# Designing a binder for a sulfur carrier protein, one replacement at a time

The target is the molybdopterin synthase sulfur carrier subunit from Gammaproteobacteria, a small protein that carries sulfur for the synthesis of the molybdenum cofactor. The chain used here may be one domain of it.

Target sequence: MIKVLFFGRLGDIAGAEERKVSVPEQVRTVDDLRQLLGEDGEALAKALNEPQVMVAVNQDLVEWDHVFEDEDEVAFLPPVTGG

The binder is a 94-residue helical minibinder.

Starting binder sequence: SREAEREARRRVAEISAKVRDILRRVKRIARKERISEEDRREIEELIAEVEKLLEIVEELKKEFPGIKEAVRDLKLLKYILQILYKKLLALRAQ

Co-folded model of the target and the binder:
Amino acid sequence: MIKVLFFGRLGDIAGAEERKVSVPEQVRTVDDLRQLLGEDGEALAKALNEPQVMVAVNQDLVEWDHVFEDEDEVAFLPPVTGG
Amino acid sequence: SREAEREARRRVAEISAKVRDILRRVKRIARKERISEEDRREIEELIAEVEKLLEIVEELKKEFPGIKEAVRDLKLLKYILQILYKKLLALRAQ
Repeated sequence: MIKVLFFGRLGDIAGAEERKVSVPEQVRTVDDLRQLLGEDGEALAKALNEPQVMVAVNQDLVEWDHVFEDEDEVAFLPPVTGG
Repeated sequence: SREAEREARRRVAEISAKVRDILRRVKRIARKERISEEDRREIEELIAEVEKLLEIVEELKKEFPGIKEAVRDLKLLKYILQILYKKLLALRAQ
């Protein structure tokens, strides 16, 4: 199982700030995870694929091809809007 | 009352301005290739400022729904600041 954090408006779109996710064996990279989560609906898929969105694993910014491990924390970080 | 409404809007505006100031300071540090000792101290100050503001806005959120965006921004800024702090510690360990 992994912990997924949705910050900012991503949490509104996802319906939660945090999810625990059981991932299939073929879901290995954070990009694979983004695609899996996007199967929930077009709004979340579109939001997670916006070019300014960043991803962190265990509080380290990573590239989208990063392979996460079991029990990792994966955070999707939108740009800060400032009000 | 109308006076209470104006005071609430003023408080939200003050908090939003503080969030924008914190954002500018975080962006400045995040763009640097090297993190100085002054930057480390500023990161620690920014974390403290964000934590203090989060206490205030979480309480105000109950009465002023318009503060919700500031709460979301502050939570994200806190997480970003923790990433930057961890990166700084890793660089100094090398």

The site combines a greasy patch with a flexible-looking, glycine-rich end. On the target, L5, F7, A75 and L77 lie in strands, flanked by loop residues Q59, L61, P78 and V80. The chain then ends in T81, G82 and G83. Acidic D12, E17 and E73 add negative charge.

The binder's third helix does most of the work. Its L76 and Y79 cover the greasy patch, D73 hydrogen-bonds to the backbone of G82 and G83, and R72 and K75 form salt bridges with D12 and E17. The first helix adds R20 and L23, near G82 and V80.

Both the structures and their effects on binding are computed estimates, and no experiment has tested them. At each step, replacements were made in the parent sequence, the best design so far.

## Step 1: R72D

Binder residue 72, on the third helix, changed from arginine to aspartate. The replacement is predicted to be advantageous, and it was carried forward. R72 had packed against the target's G8 and paired with D12. D72 still packed on G8 but placed a negative charge near D12, which alone should be unfavorable. Meanwhile, the binder's K68 formed a salt bridge with D12, and E69 packed on T81. Perhaps K68 made up for the lost pairing, though the contacts do not fully explain the gain.

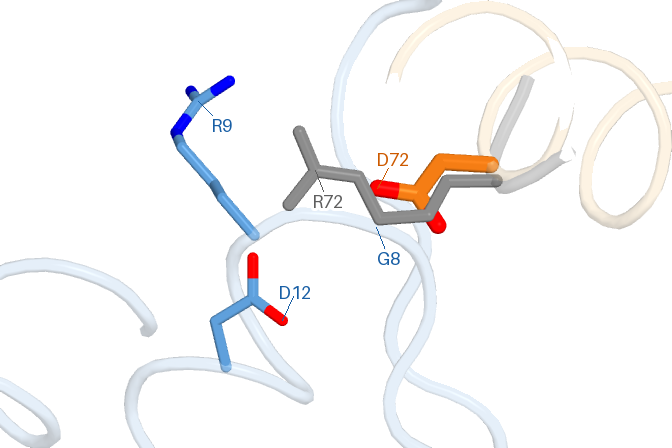
R72D on the binder, with the old side chain in gray, the new one in orange, and target residues G8, R9 and D12 in blue. Here and below, any dashes link polar atoms that lie close in one sampled model; a bond that most other predictions lack is treated as absent in the text.

## Step 2: Y79K

Y79, in the middle of the third helix's contact surface, became lysine. Predicted affinity fell, so the parent sequence kept its tyrosine. Y79 had packed on the target's L5, F7, Q59, A75 and L77 and hydrogen-bonded to E73. K79 formed a salt bridge with E73 but kept only the F7 packing. The likely reason is that one charge pair could not replace a broad aromatic contact in a greasy patch.

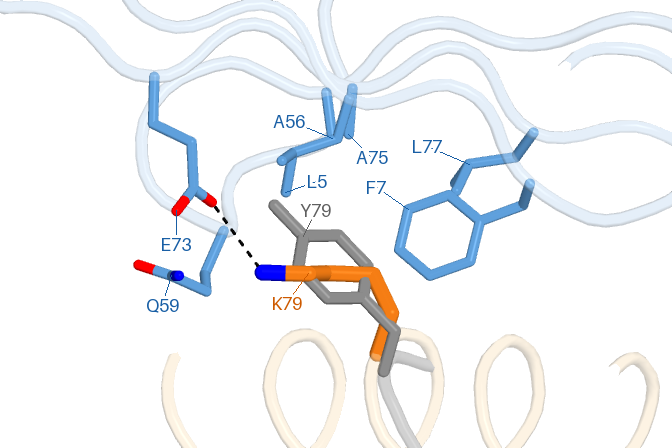
Y79K on the binder, facing target residues L5, F7, A56, Q59, E73, A75 and L77.

## Step 3: V19I/E69D/I80P

This step combined V19I on the first helix with E69D and I80P on the third. Together they are predicted to be severely damaging, and none was kept. In the parent sequence, E69 touched T81, I80 only grazed V80, and V19 had no steady contact. The variant gave no reliable modelled arrangement, so its contacts cannot be read. Proline commonly disrupts helices, which makes I80P a plausible culprit, but the three replacements were not separated.

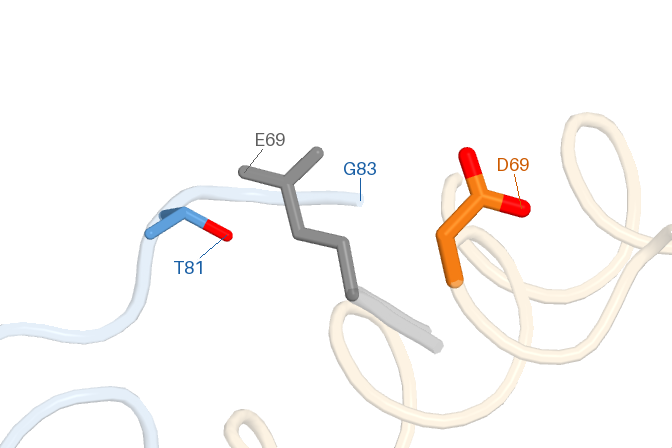
E69D, with the variant laid onto the earlier design's pose, near target residues T81 and G83.

## Step 4: S16N/V19I/L23N

Three first-helix positions changed together: serine 16 to asparagine, valine 19 to isoleucine, and leucine 23 to asparagine. The modelled interface improved, and all three joined the parent sequence. S16 had only brushed G83, whereas N16 packed on G82 and G83. I19 came lightly against V80 and G82, and N23 kept the V80 packing of the leucine it replaced. The unchanged R20 gained a hydrogen bond to the backbone of G82. Closer contact with the target's glycine-rich end may explain the gain, but credit cannot be divided among the three.

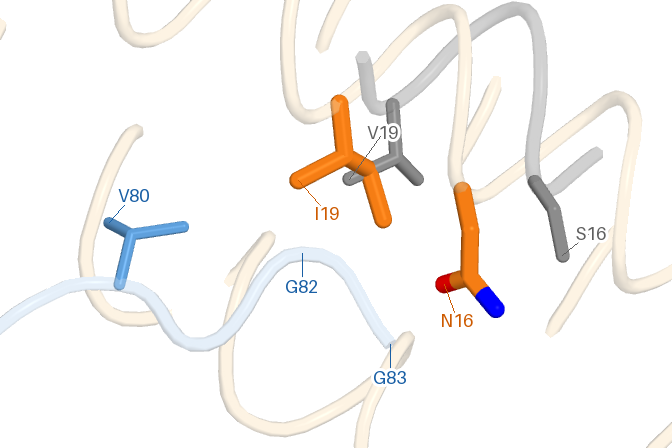
S16N and V19I on the binder's first helix, beside target residues V80, G82 and G83.

## Step 5: Y79K

The lysine replacement at 79 was tried again, now on the improved first helix. The predicted effect was negative once more, and Y79 stayed. As before, lysine paired with E73 and packed on F7 but gave up L5, Q59, A75 and L77. The new first-helix contacts did not compensate, which fits the idea that this position needs broad, greasy coverage.

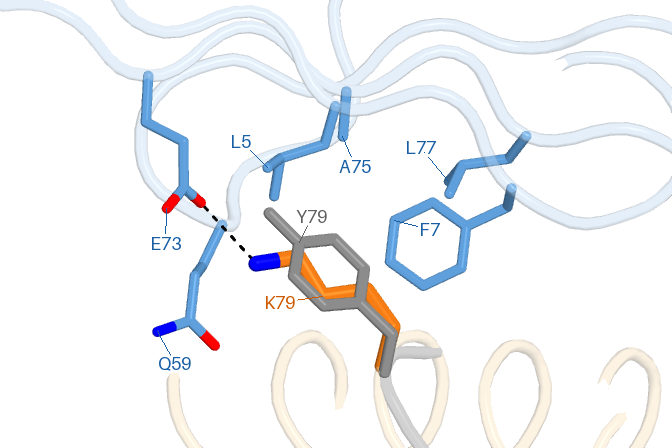
Y79K in the updated parent sequence, with target residues L5, F7, Q59, E73, A75 and L77.

## Step 6: D73N/L76V/Y79Q

Three contact residues on the third helix changed at once: D73 to asparagine, L76 to valine and Y79 to glutamine. Predicted affinity fell sharply, and the parent sequence was unchanged. N73 lost the hydrogen bond to G82's backbone, V76 lost its packing on L77 and V80, and Q79 kept only F7 and L77 while losing the bond to E73. Smaller or more polar side chains probably left the patch poorly covered, though the share of each is unknown.

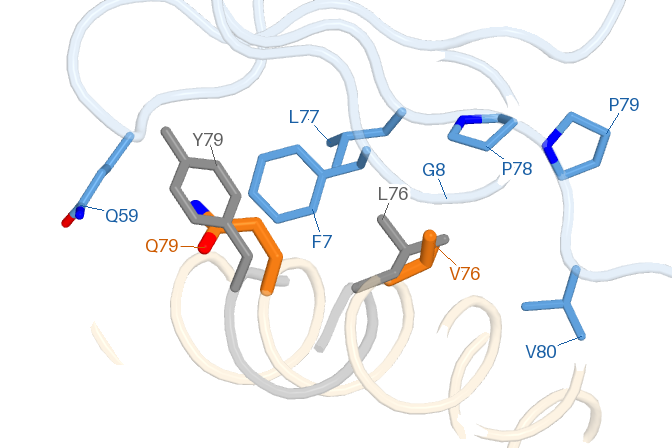
Y79Q and L76V on the binder, over target residues F7, G8, Q59, L77, P78, P79 and V80.

## Step 7: R6E

R6, near the start of the first helix, became glutamate, reversing its charge. The predicted effect was close to nil, and the replacement was not adopted. Neither side chain had a steady contact with the target, which probably explains why even a charge reversal mattered so little.

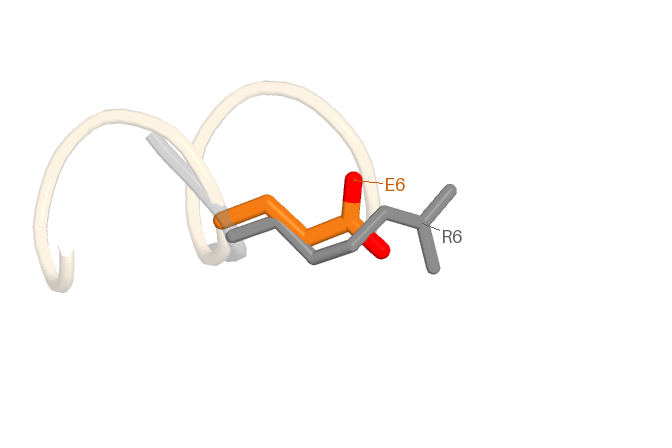
R6E on the binder, with no target residue close enough to be drawn.

## Step 8: R20Q/E69R/D72E

Here R20 became glutamine, E69 became arginine and D72 became glutamate. The combination is predicted to be damaging, so all three were dropped. Q20 only skimmed G82, without R20's hydrogen bond to its backbone. R69 touched the chain end as lightly as E69 had, while E72 still packed on G8 near D12. The weaker hold on G82 is a reasonable suspect, but no replacement was tested alone.

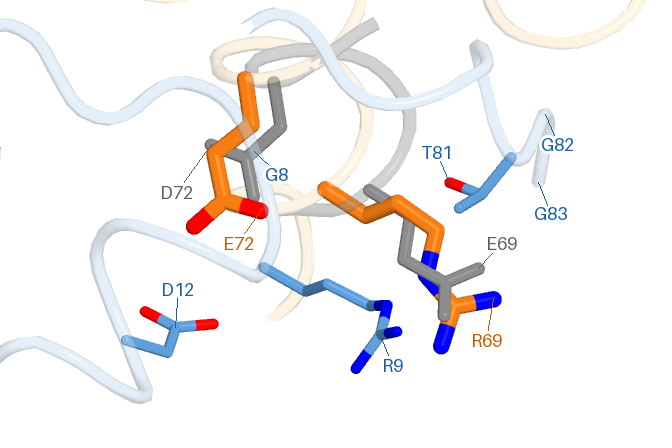
D72E and E69R on the binder, near target residues G8, R9, D12, T81, G82 and G83.

## Step 9: I19E/K68R/L76V

I19 became glutamate, K68 became arginine and L76 became valine. The modelled interface deteriorated badly, and the parent sequence stood. R68 preserved the salt bridge with D12, and E19 grazed V80 and G82 much as I19 had. V76 lost its packing on L77, and N16 lost its contacts with G82 and G83. The smaller side chain at 76 may have contributed, but the trio leaves that open.

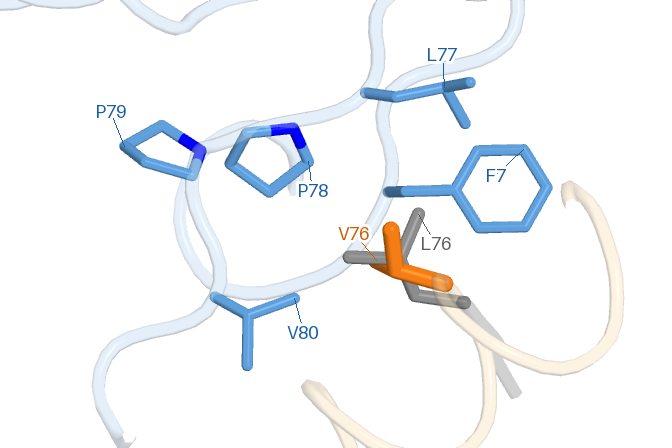
L76V on the binder, facing target residues F7, L77, P78, P79 and V80.

## Step 10: D21E

D21, on the first helix, became glutamate, which has the same charge and a slightly longer side chain. The change is predicted to be tolerated, with no real gain, and it was not carried forward. Neither residue had a steady contact with the target, so little difference would be expected.

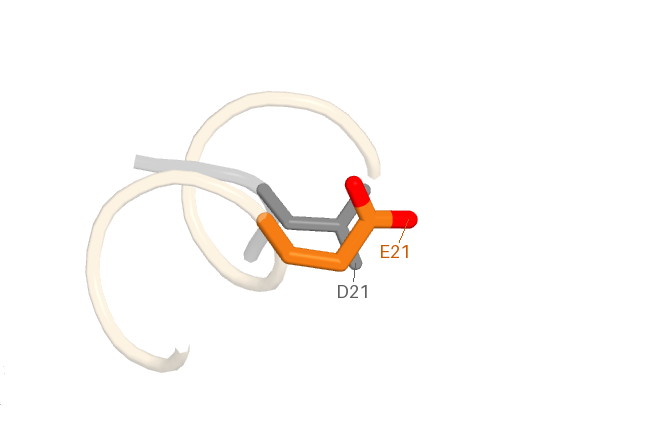
D21E on the binder, with no target residue near enough to be drawn.

## Step 11: R20Y/D73W/I83E

R20 became tyrosine, D73 became tryptophan and I83 became glutamate. The predicted effect was strongly negative, and nothing was retained. The parent residues had hydrogen-bonded to the target's chain end, through R20 and D73, and packed on Q59 and L61, through I83. The variant could not be placed reliably against the target, so no new contacts can be described. Bulk at 73 and charge beside L61 both look unsuitable, but their effects were not isolated.

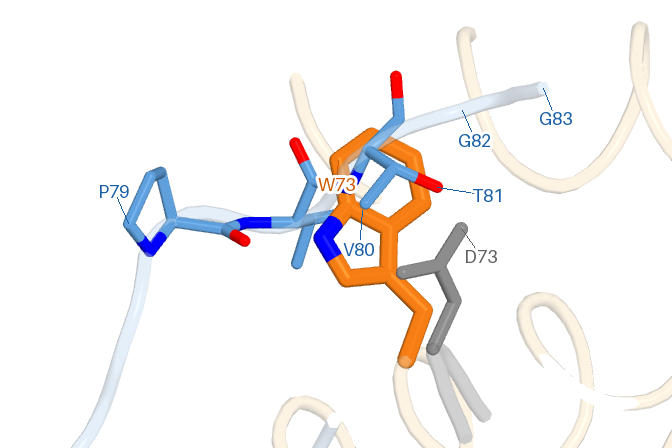
D73W, with the variant laid onto the earlier design's pose, near target residues P79, V80, T81, G82 and G83.

## Step 12: L76A

L76 alone was cut back to alanine. Predicted affinity fell, and leucine remained. L76 had packed on F7, L77, P78 and V80, while A76 reached only F7. Some first-helix contacts appeared, including a hydrogen bond from N23 to V80's backbone, but D73 lost its hydrogen bonds to T81. The simplest inference is that alanine is too small to fill this greasy site.

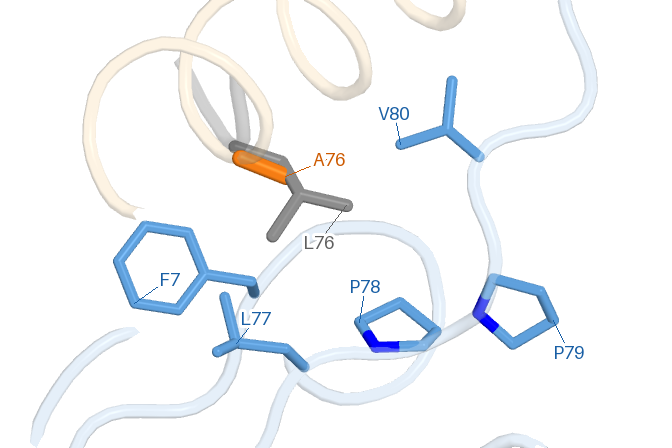
L76A on the binder, with target residues F7, L77, P78, P79 and V80.

## Step 13: I80L

I80, on the third helix, became leucine, a side chain of the same size but different shape. It made almost no predicted difference, and isoleucine stayed. I80 had no steady contact in the parent sequence, and L80 merely grazed M54 and L77. Such slight contacts probably add little.

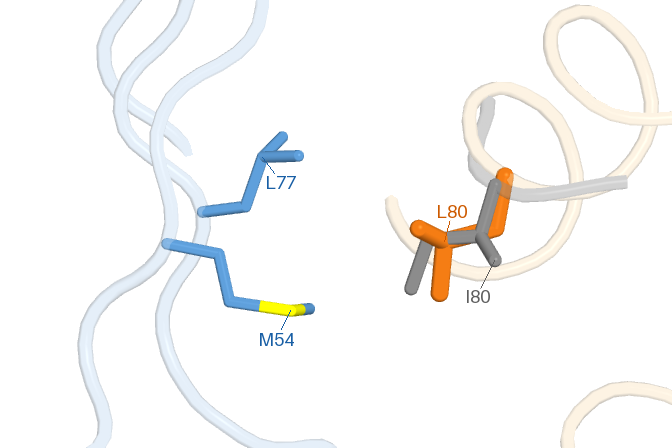
I80L on the binder, near target residues M54 and L77.

## Step 14: N23R/E69F/K75A

N23 became arginine, E69 became phenylalanine and K75 became alanine. Together they are predicted to be highly damaging, and none was kept. R23 still packed on V80 and gained a hydrogen bond to T81's backbone, but F69 found no steady contact and A75 lost its closeness to E17. The whole binder also shifted, and N16 and R20 lost their hold on G82. One new hydrogen bond evidently did not offset these changes, whose source remains unclear.

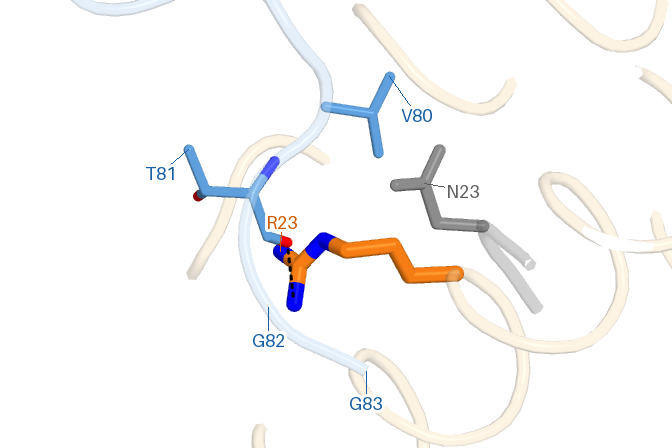
N23R on the binder, beside target residues V80, T81, G82 and G83.

## Step 15: N23Q/Y79F/K86D

N23 became glutamine, Y79 became phenylalanine and K86 became aspartate. Predicted affinity dropped steeply, leaving the parent sequence in place. F79 kept most of tyrosine's packing but, without a hydroxyl, lost the hydrogen bond to E73. D86 lost K86's hydrogen bond to N58's backbone. Q23 gained one to T81's backbone, while N16 and R20 let go of G82. Lost polar contacts may be to blame, but not any single one with certainty.

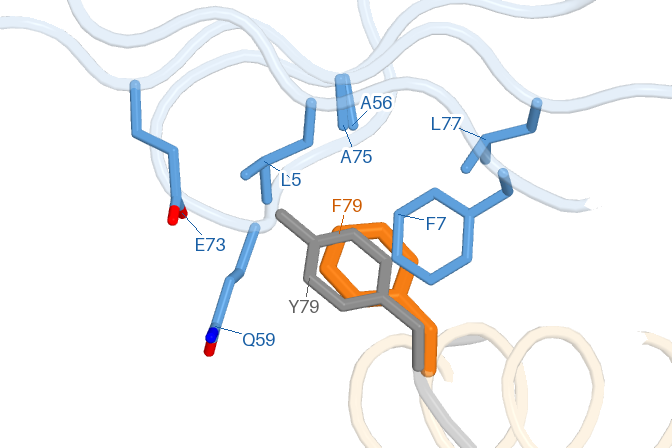
Y79F on the binder, facing target residues L5, F7, A56, Q59, E73, A75 and L77.

## Step 16: R20Q/K68D/K75A

R20 became glutamine, K68 became aspartate and K75 became alanine. The modelled interface was much worse, and all three were rejected. Q20 made only light contacts with V80, G82 and G83, D68 lost the salt bridge with D12, and A75 no longer came near E17. Removing positive charge beside an acidic part of the target is a likely contributor, though the effects are mixed together.

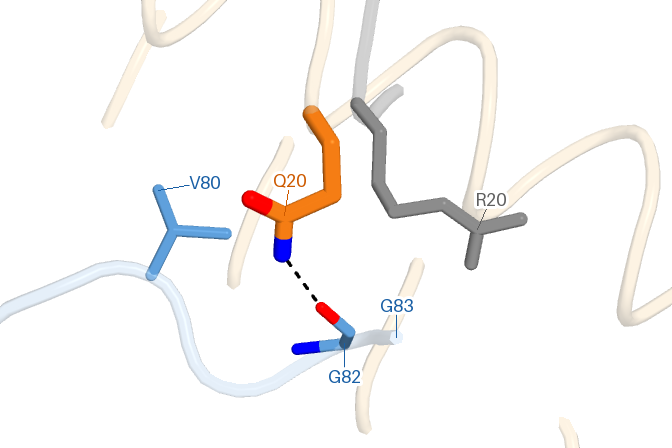
R20Q on the binder, near target residues V80, G82 and G83.

## Step 17: I19V/K75R/L77Y

I19 became valine, K75 became arginine and L77 became tyrosine. The group is predicted to be damaging, and the parent sequence held. R75 formed a salt bridge with E17 and Y77 still packed on V80, but V19 lost its light contacts, and N16 and R20 lost theirs with G82. The looser grip on the chain end may have outweighed the added salt bridge.

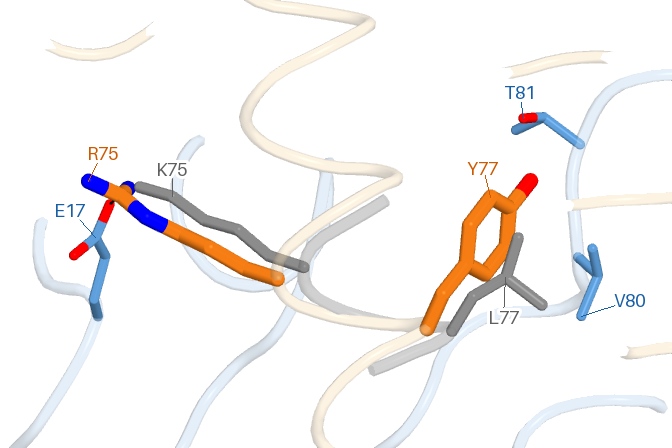
K75R and L77Y on the binder, with target residues E17, V80 and T81.

## The best design

The best design carries R72D/S16N/V19I/L23N. It is predicted to be far better than the starting binder, with a confidently modelled interface.

Final binder sequence: SREAEREARRRVAEINAKIRDINRRVKRIARKERISEEDRREIEELIAEVEKLLEIVEELKKEFPGIKEAVDDLKLLKYILQILYKKLLALRAQ

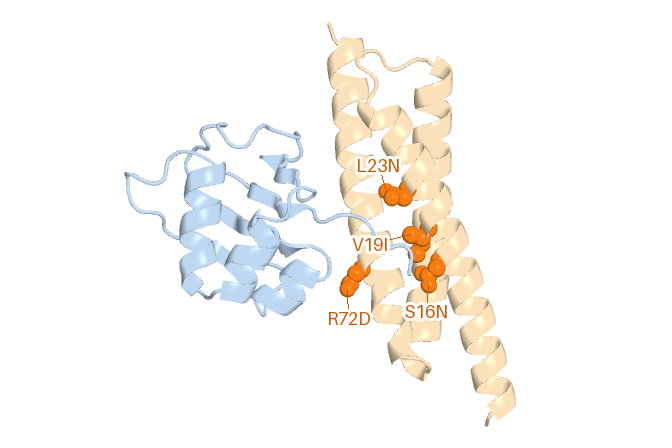
The whole final complex, with the target in pale blue, the binder in pale orange, and the side chains that differ from the start as orange spheres.

## What this target wants from a binder

The predictions favor a third helix that covers the greasy patch. Position 79 wants a broad aromatic side chain: lysine did worse both times it was tested alone. Tyrosine's hydroxyl also reaches E73, but its value is less certain, because phenylalanine was tried only in a group. Position 76 wants leucine. Alanine alone was worse, and valine appeared only in groups that failed. I83 packs on Q59 and L61, where a greasy side chain seems suitable, though glutamate there was never isolated.

Around D12, aspartate at 72 was favored over arginine, with lysine at 68 supplying the positive charge. That pairing is best treated as a unit, since the contacts only partly explain it.

At the target's glycine-rich end, the favored set is asparagine at 16 and 23, arginine at 20 and aspartate at 73. Asparagine came in as part of a group, and every alternative at 20 and 73 was tested in company, so these preferences are provisional. Positions 6, 21 and 80 lie outside the steady contacts and tolerated the single replacements tried.

The predictions advise against trimming L76, trading Y79's packing for a charge, or counting one new hydrogen bond or salt bridge as progress when contacts elsewhere are lost. Proline within the third helix also looks risky, though it was tested only alongside other changes.